The target is a PepSY domain-containing protein from Alphaproteobacteria.

Target sequence: MKTPLIIATLIATFAPAAAFATDDCPSVPRDQWLSVAAITAKAEKLGYKVRKVEVDDGCLEAYATDKAGKRVEIYFHPGTGNVVKVKADD

Starting nanobody, numbered sequentially along its chain: QVKLEESGGGLVQAGGSLRLSCAASGRTDSILHMGWFRQTPGKERELVAAINVGINKTHYADSVKGRFTISRDNAKSTVYLQMNSLKPEDTAVYYCAARLIVPEIDYWGPGTQVTVSS

Here is the predicted structure of the unmutated complex.
């Protein structure tokens, strides 16, 4: 009985990676907005160190650093505090 | 870590319907997106449908709009794909995928076969 040798070949793919779509920030009345302190607390619970929070295009945007030291911009829904999108802050 | 487990695939006649489920477990509070991708042999995985977990906004590939519906059970960290009016061209392995808030890492399920016969 012959056992075939299986040769595993690493093949580099050049095709574009499958990607999720990005989302726009919402339109929420300002009297329904969470505070900067509330958004800061949510970002810290996710494991980030927050440098500042700004309003950008209808989101509360946290400029933050992850545990590995990578800078990111986290866009929070200003009414719920849920994350809308995350961008690298190069 | 996040673990994804698909169910609901199978064989169906053209014009029929299937409902796929994907249960997420582990660190599910860090998920930004969940969705479905599909792949046929020799082709790249393509997006079918996705939902932004934080805002419940959905996205669909043009080829499935009006026929497929993604939905989510927030309490169970489960997403569903209702596939109606199935065509032979929908035959593929369907993968559940999740993208975390941080780091930007994608997790994939093992896949479930959907076969649409004419």
């Amino acid at each position: 009985m012959k056992t075939p040798l299986i040769i595993a070949t690493l093949i580099a793919t050049f095709a574009p990676a499958a990607a999720f779509a990005t989302d726009d920030c919402p339109s929420v009345p300002r009297d329904q907005w969470l505070s900067v302190a509330a958004i800061t607390a949510k970002a810290e619970k996710l494991g980030y160190k927050v440098r500042k929070v700004e309003v950008d295009d209808g989101c509360l945007e946290a400029y933050a650093t992850d545990k590995a030291g990578k800078r990111v911009e986290i866009y929070f829904h200003p009414g719920t505090g849920n994350v809308v999108k995350v961008k690298a802050d190069d | 870590q996040v673990k994804l487990e698909e169910s609901g695939g199978g064989l169906v006649q053209a014009g029929g319907s299937l409902r796929l489920s994907c249960a997420a477990s582990g660190r599910t509070d860090s998920i930004l997106h969940m969705g479905w991708f599909r792949q046929t042999p020799g082709k790249e995985r393509e997006l079918v449908a996705a939902i932004n977990v934080g805002i419940n906004k959905t996205h669909y590939a043009d080829s499935v709009k009006g026929r497929f519906t993604i939905s989510r059970d927030n309490a169970k960290s489960t997403v569903y794909l209702q596939m109606n009016s199935l065509k032979p061209e929908d035959t593929a392995v369907y993968y559940c995928a999740a993208r975390l808030i941080v780091p930007e890492i994608d997790y994939w399920g093992p896949g479930t076969q959907v076969t649409v016969s004419s």

All structures and binding outcomes here are computed predictions, and none comes from an experiment.

## Variant 1: positions 54, 101 and 102

Does predicted binding rise after G54W/I101V/V102H? No, it falls sharply, and the starting design remains the template, the best design so far.

In the template, the backbone of Gly54 in CDR2 hydrogen-bonds to the target's Asn82. In CDR3, Ile101 rests against target Leu46 and Val83, and Val102 against Tyr48. The variant has no reliable pose. Tryptophan may crowd the glycine site, but the three effects cannot be separated.

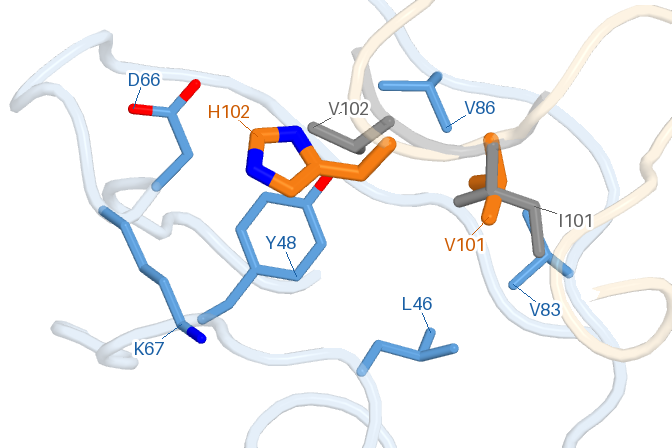
I101V and V102H on the template's pose near target Leu46, Tyr48 and Val83, with old side chains gray, new ones orange and target residues blue. In every panel, a dashed line is a polar contact in that particular model; the description keeps to bonds found in a majority of the models.

## Variant 2: positions 35, 52 and 54

Does G35L/N52Y/G54R represent an improvement in predicted binding? No, it is a large regression, and the template stays.

Gly35 in CDR1 only grazes the target's Phe20, while Asn52 in CDR2 hydrogen-bonds to target Asp23 and the backbone of Val84. The variant cannot be placed with confidence. All three new side chains are much larger, so they may crowd the interface and disrupt the bonds made by binder Asn52 and Gly54.

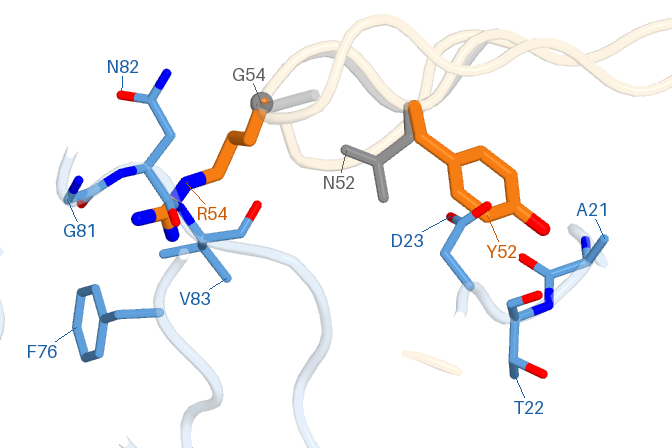
N52Y and G54R on the template's pose, near target Asp23, Asn82 and Val83.

## Variant 3: positions 34, 54 and 59

Is M34R/G54R/H59K predicted to be deleterious to binding? Yes, severely, so it is set aside.

Met34 in CDR1 brushes the target's Phe20, and His59 in CDR2 lies against target Ala21 and hydrogen-bonds to Asp23. Lysine might seem a natural partner for that aspartate, but no dependable pose emerges. Every variant replacing binder Gly54 has fared badly, which suggests a need for glycine, although none changes it alone.

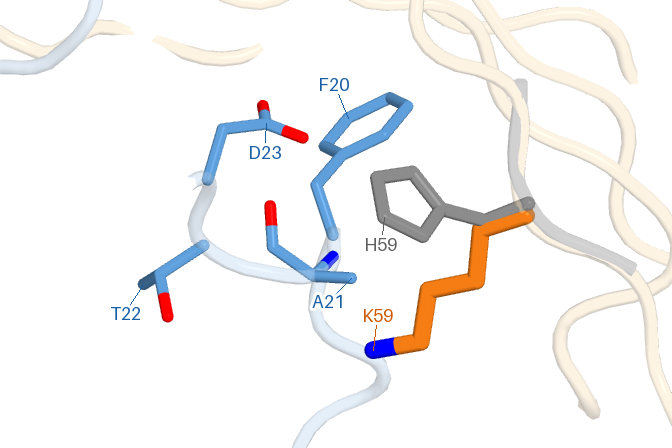
H59K on the template's pose, beside target Ala21 and Asp23.

## Variant 4: position 50

Is A50S predicted to be beneficial, detrimental or neutral? It is beneficial, and this variant becomes the template.

Both alanine and serine at this CDR2 position sit against the target's Phe20. Serine adds a hydroxyl while staying small, but no new hydrogen bond to the target appears, and binder Ile55 loses its contact with target Val84. The contacts do not explain the gain.

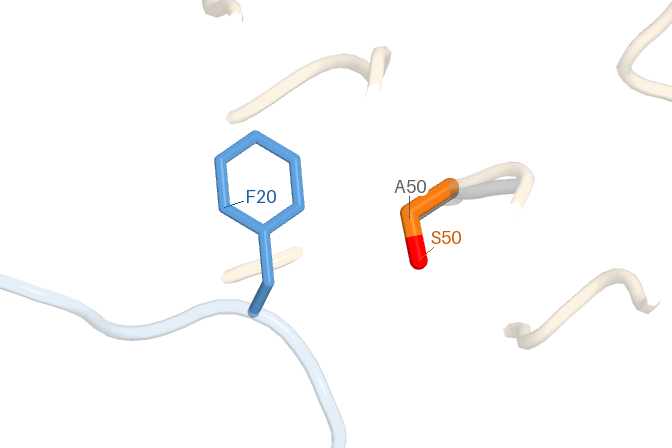
A50S beside target Phe20.

## Variant 5: positions 55, 57 and 102

Is the I55T/K57S/V102T version a better predicted binder than the template? No, it is a poorer one and is dropped.

In CDR2, Ile55 lies against the target's Asp23 and Lys57 forms a salt bridge with it. Thr55 only skims target residues 82 to 84, and Ser57 hardly reaches Asp23. Binder His59 also loses its hydrogen bond to that aspartate, while His33 gains one. In CDR3, Thr102 keeps the contact with target Tyr48 and adds a hydrogen bond. Weaker support around Asp23 may outweigh that addition.

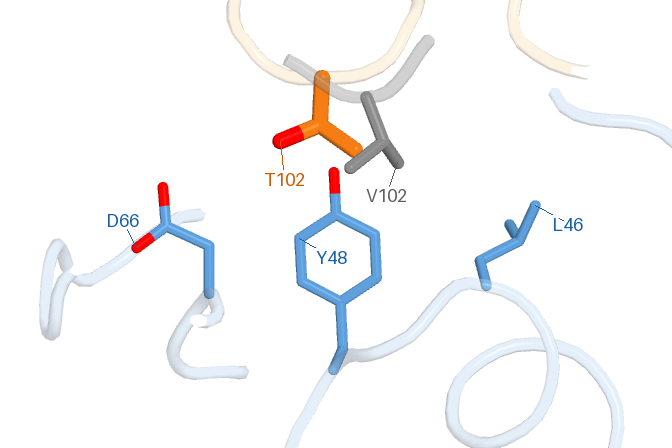
V102T among target Leu46, Tyr48 and Asp66.

## Variant 6: positions 34, 99 and 101

Does predicted binding rise after M34I/R99Y/I101N? No, it drops steeply, and the template is unchanged.

Binder Met34 has little contact with the target. In CDR3, Arg99 lies against target Phe20, while Ile101 touches Val83 and hydrogen-bonds to Tyr48 through a backbone atom. The variant yields no trustworthy pose. A rigid ring at 99 or a polar amide facing a valine could each be responsible.

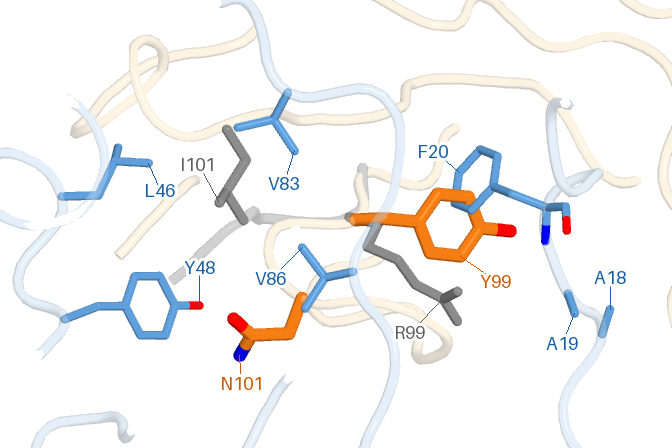
I101N and R99Y on the template's pose, near target Phe20, Tyr48 and Val83.

## Variant 7: position 104

Does E104L represent an improvement in predicted binding? Yes, and it is carried forward into the template.

Glu104 in CDR3 makes only glancing contact with the target's Val86. Leucine settles against Val72, Val86 and Ala88 on the target's strands, and binder Leu32 now reaches Val86 too. This nonpolar patch probably suits leucine better than a carboxylate, which is costly to remove from water. The gain comes even though binder Lys57 loses its salt bridge to target Asp23.

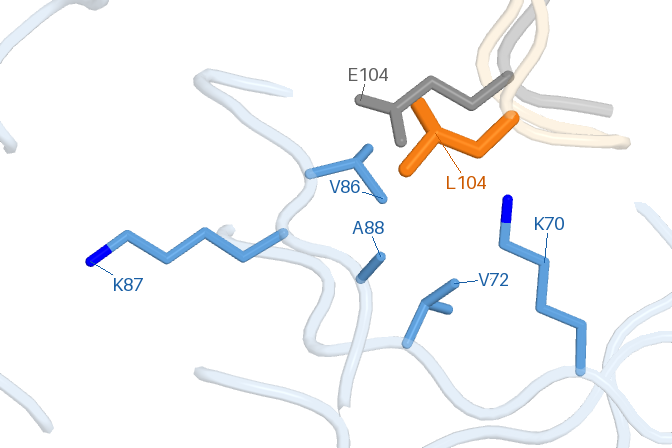
E104L against target Val72, Val86 and Ala88.

## Variant 8: positions 30, 33 and 34

Is S30L/H33N/M34V predicted to be deleterious to binding? No, it is advantageous, and all three CDR1 substitutions join the template.

Ser30 has no consistent target contact, whereas Leu30 lightly touches the target's Leu46. Asn33 lies against target Phe20 as histidine did, and Val34 is as marginal there as methionine was. Binder Lys57 regains its salt bridge with target Asp23, while framework Glu44 loses contact with target Ala15. The restored bridge may help, but no single substitution can take the credit.

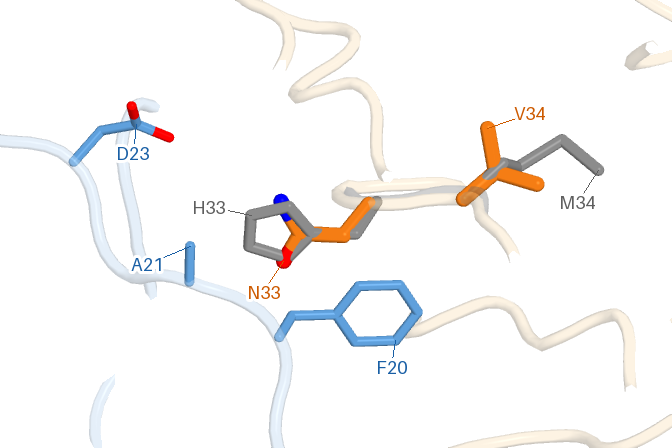
H33N and M34V near target Phe20, Ala21 and Asp23.

## Variant 9: positions 30, 32 and 102

Is L30I/L32I/V102I predicted to be beneficial, detrimental or neutral? It is detrimental and is not kept.

In CDR1, Ile30 grazes the target's Leu46 just as leucine does, while Ile32 keeps target Val83 and Lys85 but loses Val86. In CDR3, Ile102 keeps target Tyr48 and trades Leu46 for Gly47 and Asp66. New contacts elsewhere, including binder Ile101 with target Val86, do not compensate. All three sites stay hydrophobic, so side-chain shape seems to matter.

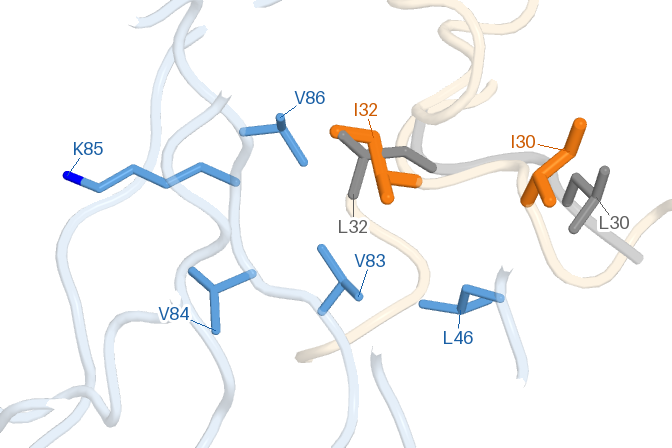
L32I and L30I near target Leu46, Val83, Lys85 and Val86.

## Variant 10: positions 50, 55 and 99

Is the S50N/I55L/R99H version a better predicted binder than the template? No, it is poorer, and the template stands.

Binder Asn50 and His99 both stay against the target's Phe20, and Leu55 extends from target Asp23 to Pro26 and Val84. Elsewhere, however, binder Leu32 exchanges target Val86 for Val84, Val102 loses target Leu46, and Leu104 loses target Lys87. The extra contact in CDR2 may come at the expense of the fit of the other loops.

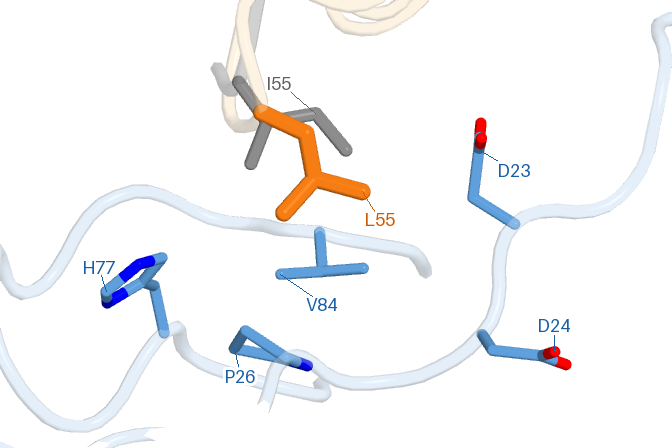
I55L near target Asp23, Pro26 and Val84.

## Variant 11: position 99

Does predicted binding rise after R99G? No, it falls, so Arg99 stays.

Arginine in CDR3 lies against the target's Phe20, which glycine scarcely touches. The pose shifts: binder Leu32 loses target Val86, Phe37 loses target Ala19, and Asn52 no longer nestles against target Asp23. Some new contacts form, but binder Arg27 also comes close to the like-charged target Lys67. Arginine's long side chain probably helps hold the binder in register.

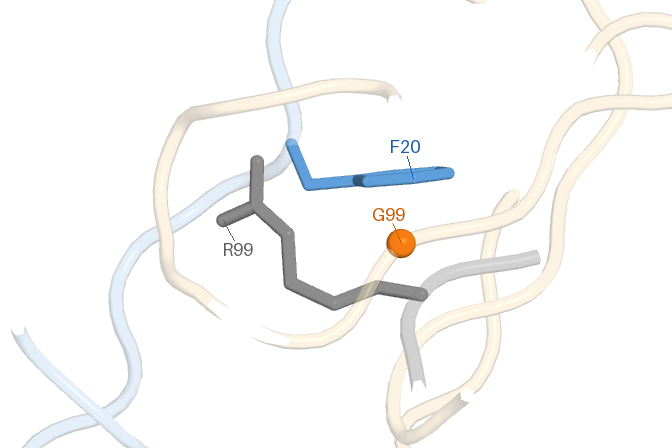
R99G beside target Phe20.

## Variant 12: position 99

Does R99F represent an improvement in predicted binding? No, it is a major regression and is discarded.

Phenylalanine might be expected to stack on the target's Phe20, yet no credible pose is found. With glycine also doing poorly, and tyrosine and histidine appearing only in weaker variants, neither bulk nor an aromatic ring seems sufficient at this CDR3 site. Arginine's reach, flexibility or charge may be what counts.

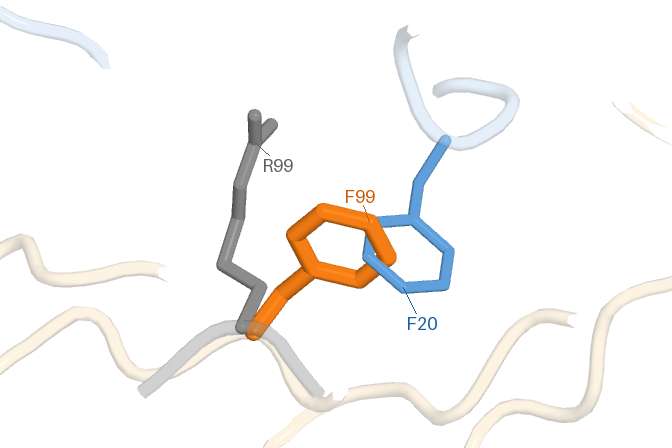
R99F on the template's pose, beside target Phe20.

## Variant 13: position 33

Is N33Y predicted to be deleterious to binding? No, it is about neutral, and the template keeps Asn33.

Tyrosine at this CDR1 site preserves the contact with the target's Phe20, reaches Thr22 and hydrogen-bonds to the backbone of Val84. The site evidently has room for a ring, but the added contacts bring no clear advantage.

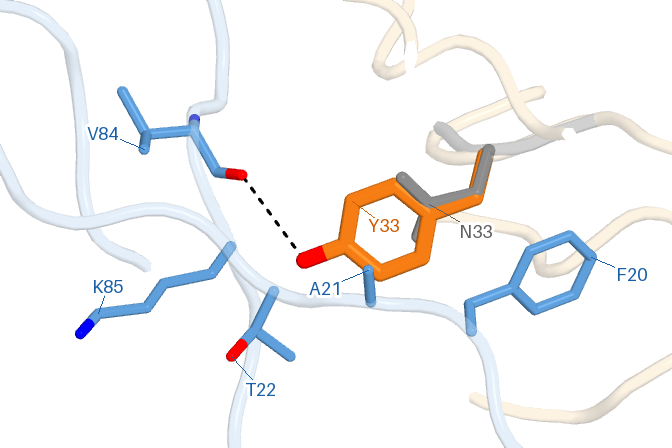
N33Y among target Phe20, Thr22 and Val84.

## Variant 14: positions 50, 52 and 104

Is S50G/N52W/L104K predicted to be beneficial, detrimental or neutral? It is strongly detrimental, and none of it is retained.

In the template, binder Ser50 touches target Phe20, Asn52 bonds to target Asp23 and Val84, and Leu104 covers target Val86, Lys87 and Ala88. The variant's pose is too uncertain to read. It removes a small side chain, swaps a compact amide for a bulky ring and puts charge on a largely nonpolar patch, any of which could hurt.

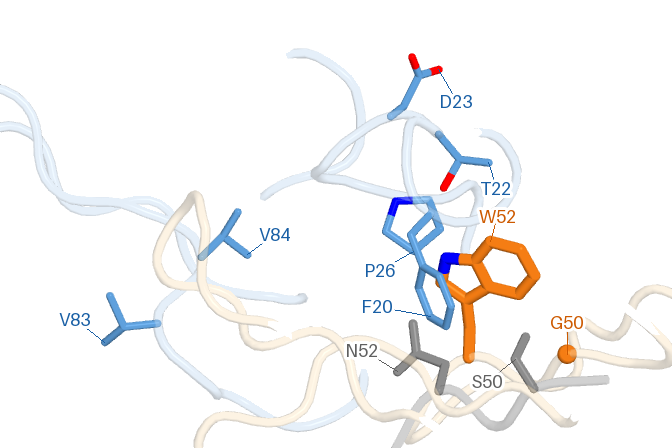
N52W and S50G near target Phe20, Asp23 and Val84.

## Variant 15: positions 34, 52 and 57

Is the V34W/N52H/K57H version a better predicted binder than the template? No, it is a weaker one and is left behind.

Even tryptophan at CDR1 position 34 only brushes the target's Phe20. In CDR2, His52 hydrogen-bonds to the backbone of target Val83 and Val84 but lacks asparagine's bond to Asp23, and His57 offers that aspartate a hydrogen bond in place of a salt bridge. Binder Leu32 also loses target Val86, and Ser50 loses target Phe20. A looser hold on Asp23 is one plausible cause.

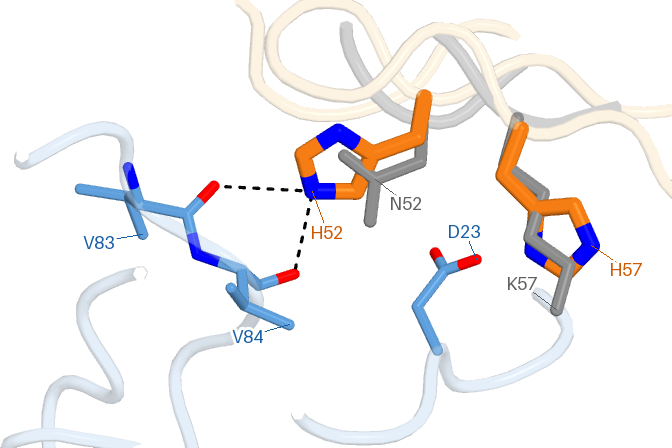
N52H and K57H near target Asp23, Val83 and Val84.

## Variant 16: position 102

Does predicted binding rise after V102H? No, it declines, and Val102 remains.

Valine in CDR3 sits against the target's Leu46 and Tyr48. Histidine touches target Gly47, Tyr48, Asp66 and Lys67, and hydrogen-bonds to the backbone of Leu46 and Lys67. Meanwhile binder Leu32 loses target Val86, and Leu104 loses target Ala88. Given the threonine and isoleucine variants as well, valine's small, nonpolar shape may best preserve the surrounding fit.

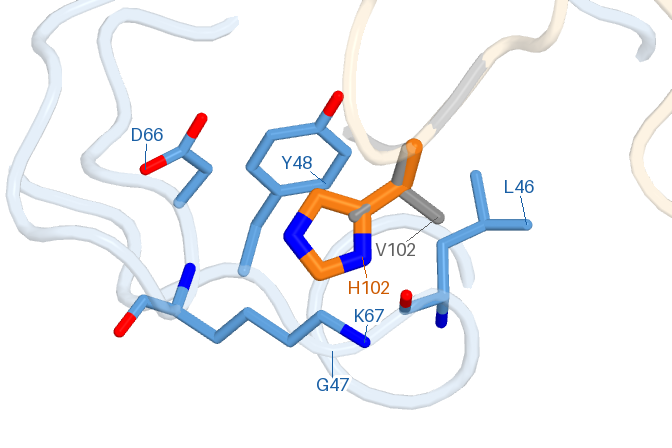
V102H among target Leu46, Tyr48, Asp66 and Lys67.

## Variant 17: positions 33, 35 and 97

Does N33S/G35V/A97L represent an improvement in predicted binding? No, it is a large step back, and the template holds.

In CDR1, Val35 presses on the target's Phe20 where glycine only grazed it, while Ser33 largely loses asparagine's contact with that ring. In CDR3, Leu97 meets target Ala15, whereas Ala97 met Phe20. The pose moves, and framework Phe37 loses target Ala18, Ala19 and Phe20. The larger residues at 35 and 97 may fill space that the target's ring needs.

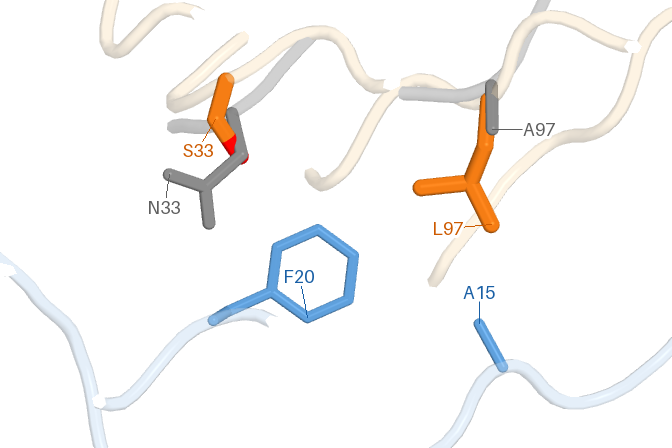
A97L and N33S near target Ala15 and Phe20, with the template laid onto the variant's pose.

## Variant 18: position 34

Is V34L predicted to be deleterious to binding? No, it is essentially neutral, and the template is unchanged.

Leucine, like valine, makes only slight contact with the target's Phe20. This CDR1 side chain probably points into the nanobody's core, where an extra carbon would do little for the interface.

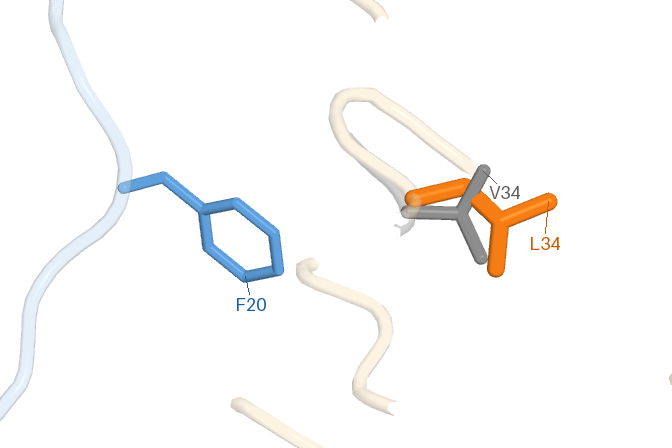
V34L near target Phe20.

## Variant 19: position 34

Is V34I predicted to be beneficial, detrimental or neutral? It is roughly neutral, so Val34 stays.

Isoleucine keeps valine's branching and its faint contact with the target's Phe20. These similar aliphatic residues appear interchangeable at this binder position.

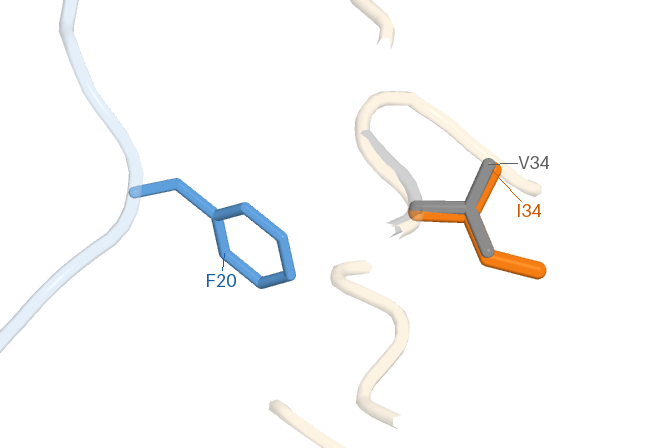
V34I near target Phe20.

## The overall best design

The best design is variant 8, which carries S30L/H33N/M34V/A50S/E104L. It is predicted to bind far better than the starting nanobody, and its interface is modelled with confidence.

Final sequence: QVKLEESGGGLVQAGGSLRLSCAASGRTDLILNVGWFRQTPGKERELVASINVGINKTHYADSVKGRFTISRDNAKSTVYLQMNSLKPEDTAVYYCAARLIVPLIDYWGPGTQVTVSS

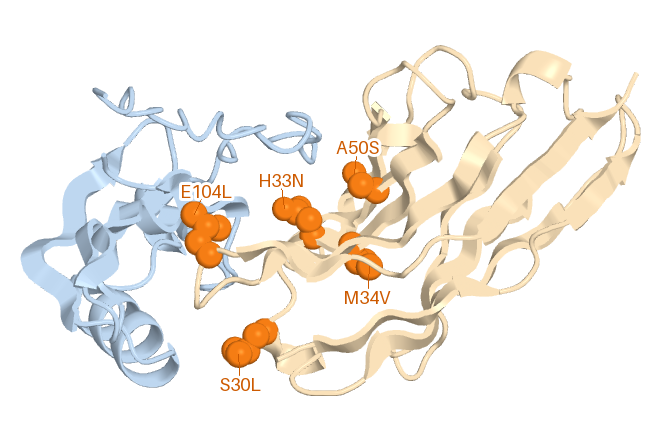
The whole final complex, with the target pale blue, the binder pale orange and side chains that differ from the start as orange spheres.

## What this target wants from a binder

The predictions favor a close-fitting pocket for the target's Phe20, lined by binder Asn33, Phe37, Ser50, Ala97 and Arg99. Serine is preferred to alanine at 50, and arginine to glycine or phenylalanine at 99, while 33 tolerates tyrosine. Small residues look safest at 35 and 97. Framework Phe37, Leu47 and Trp108 supply nonpolar surfaces for the neighboring target alanines.

Around the target's Asp23, they favor polar partners in CDR2: Asn52 and His59 for hydrogen bonds and Lys57 for a salt bridge, with Ile55 alongside and Gly54 bonding to target Asn82. The evidence for these comes from combined substitutions, so each preference is tentative.

Against the target's Leu46, Tyr48 and the stretch from Val83 to Ala88, they favor aliphatic side chains of particular shapes: binder Leu32, Ile101, Val102 and Leu104. The changes to avoid are charge at 104, histidine at 102, loss of Arg99 and, probably, bulk at 52 or 54. Extra contacts or hydrogen bonds do not by themselves improve predicted binding, especially when they disturb the packing elsewhere.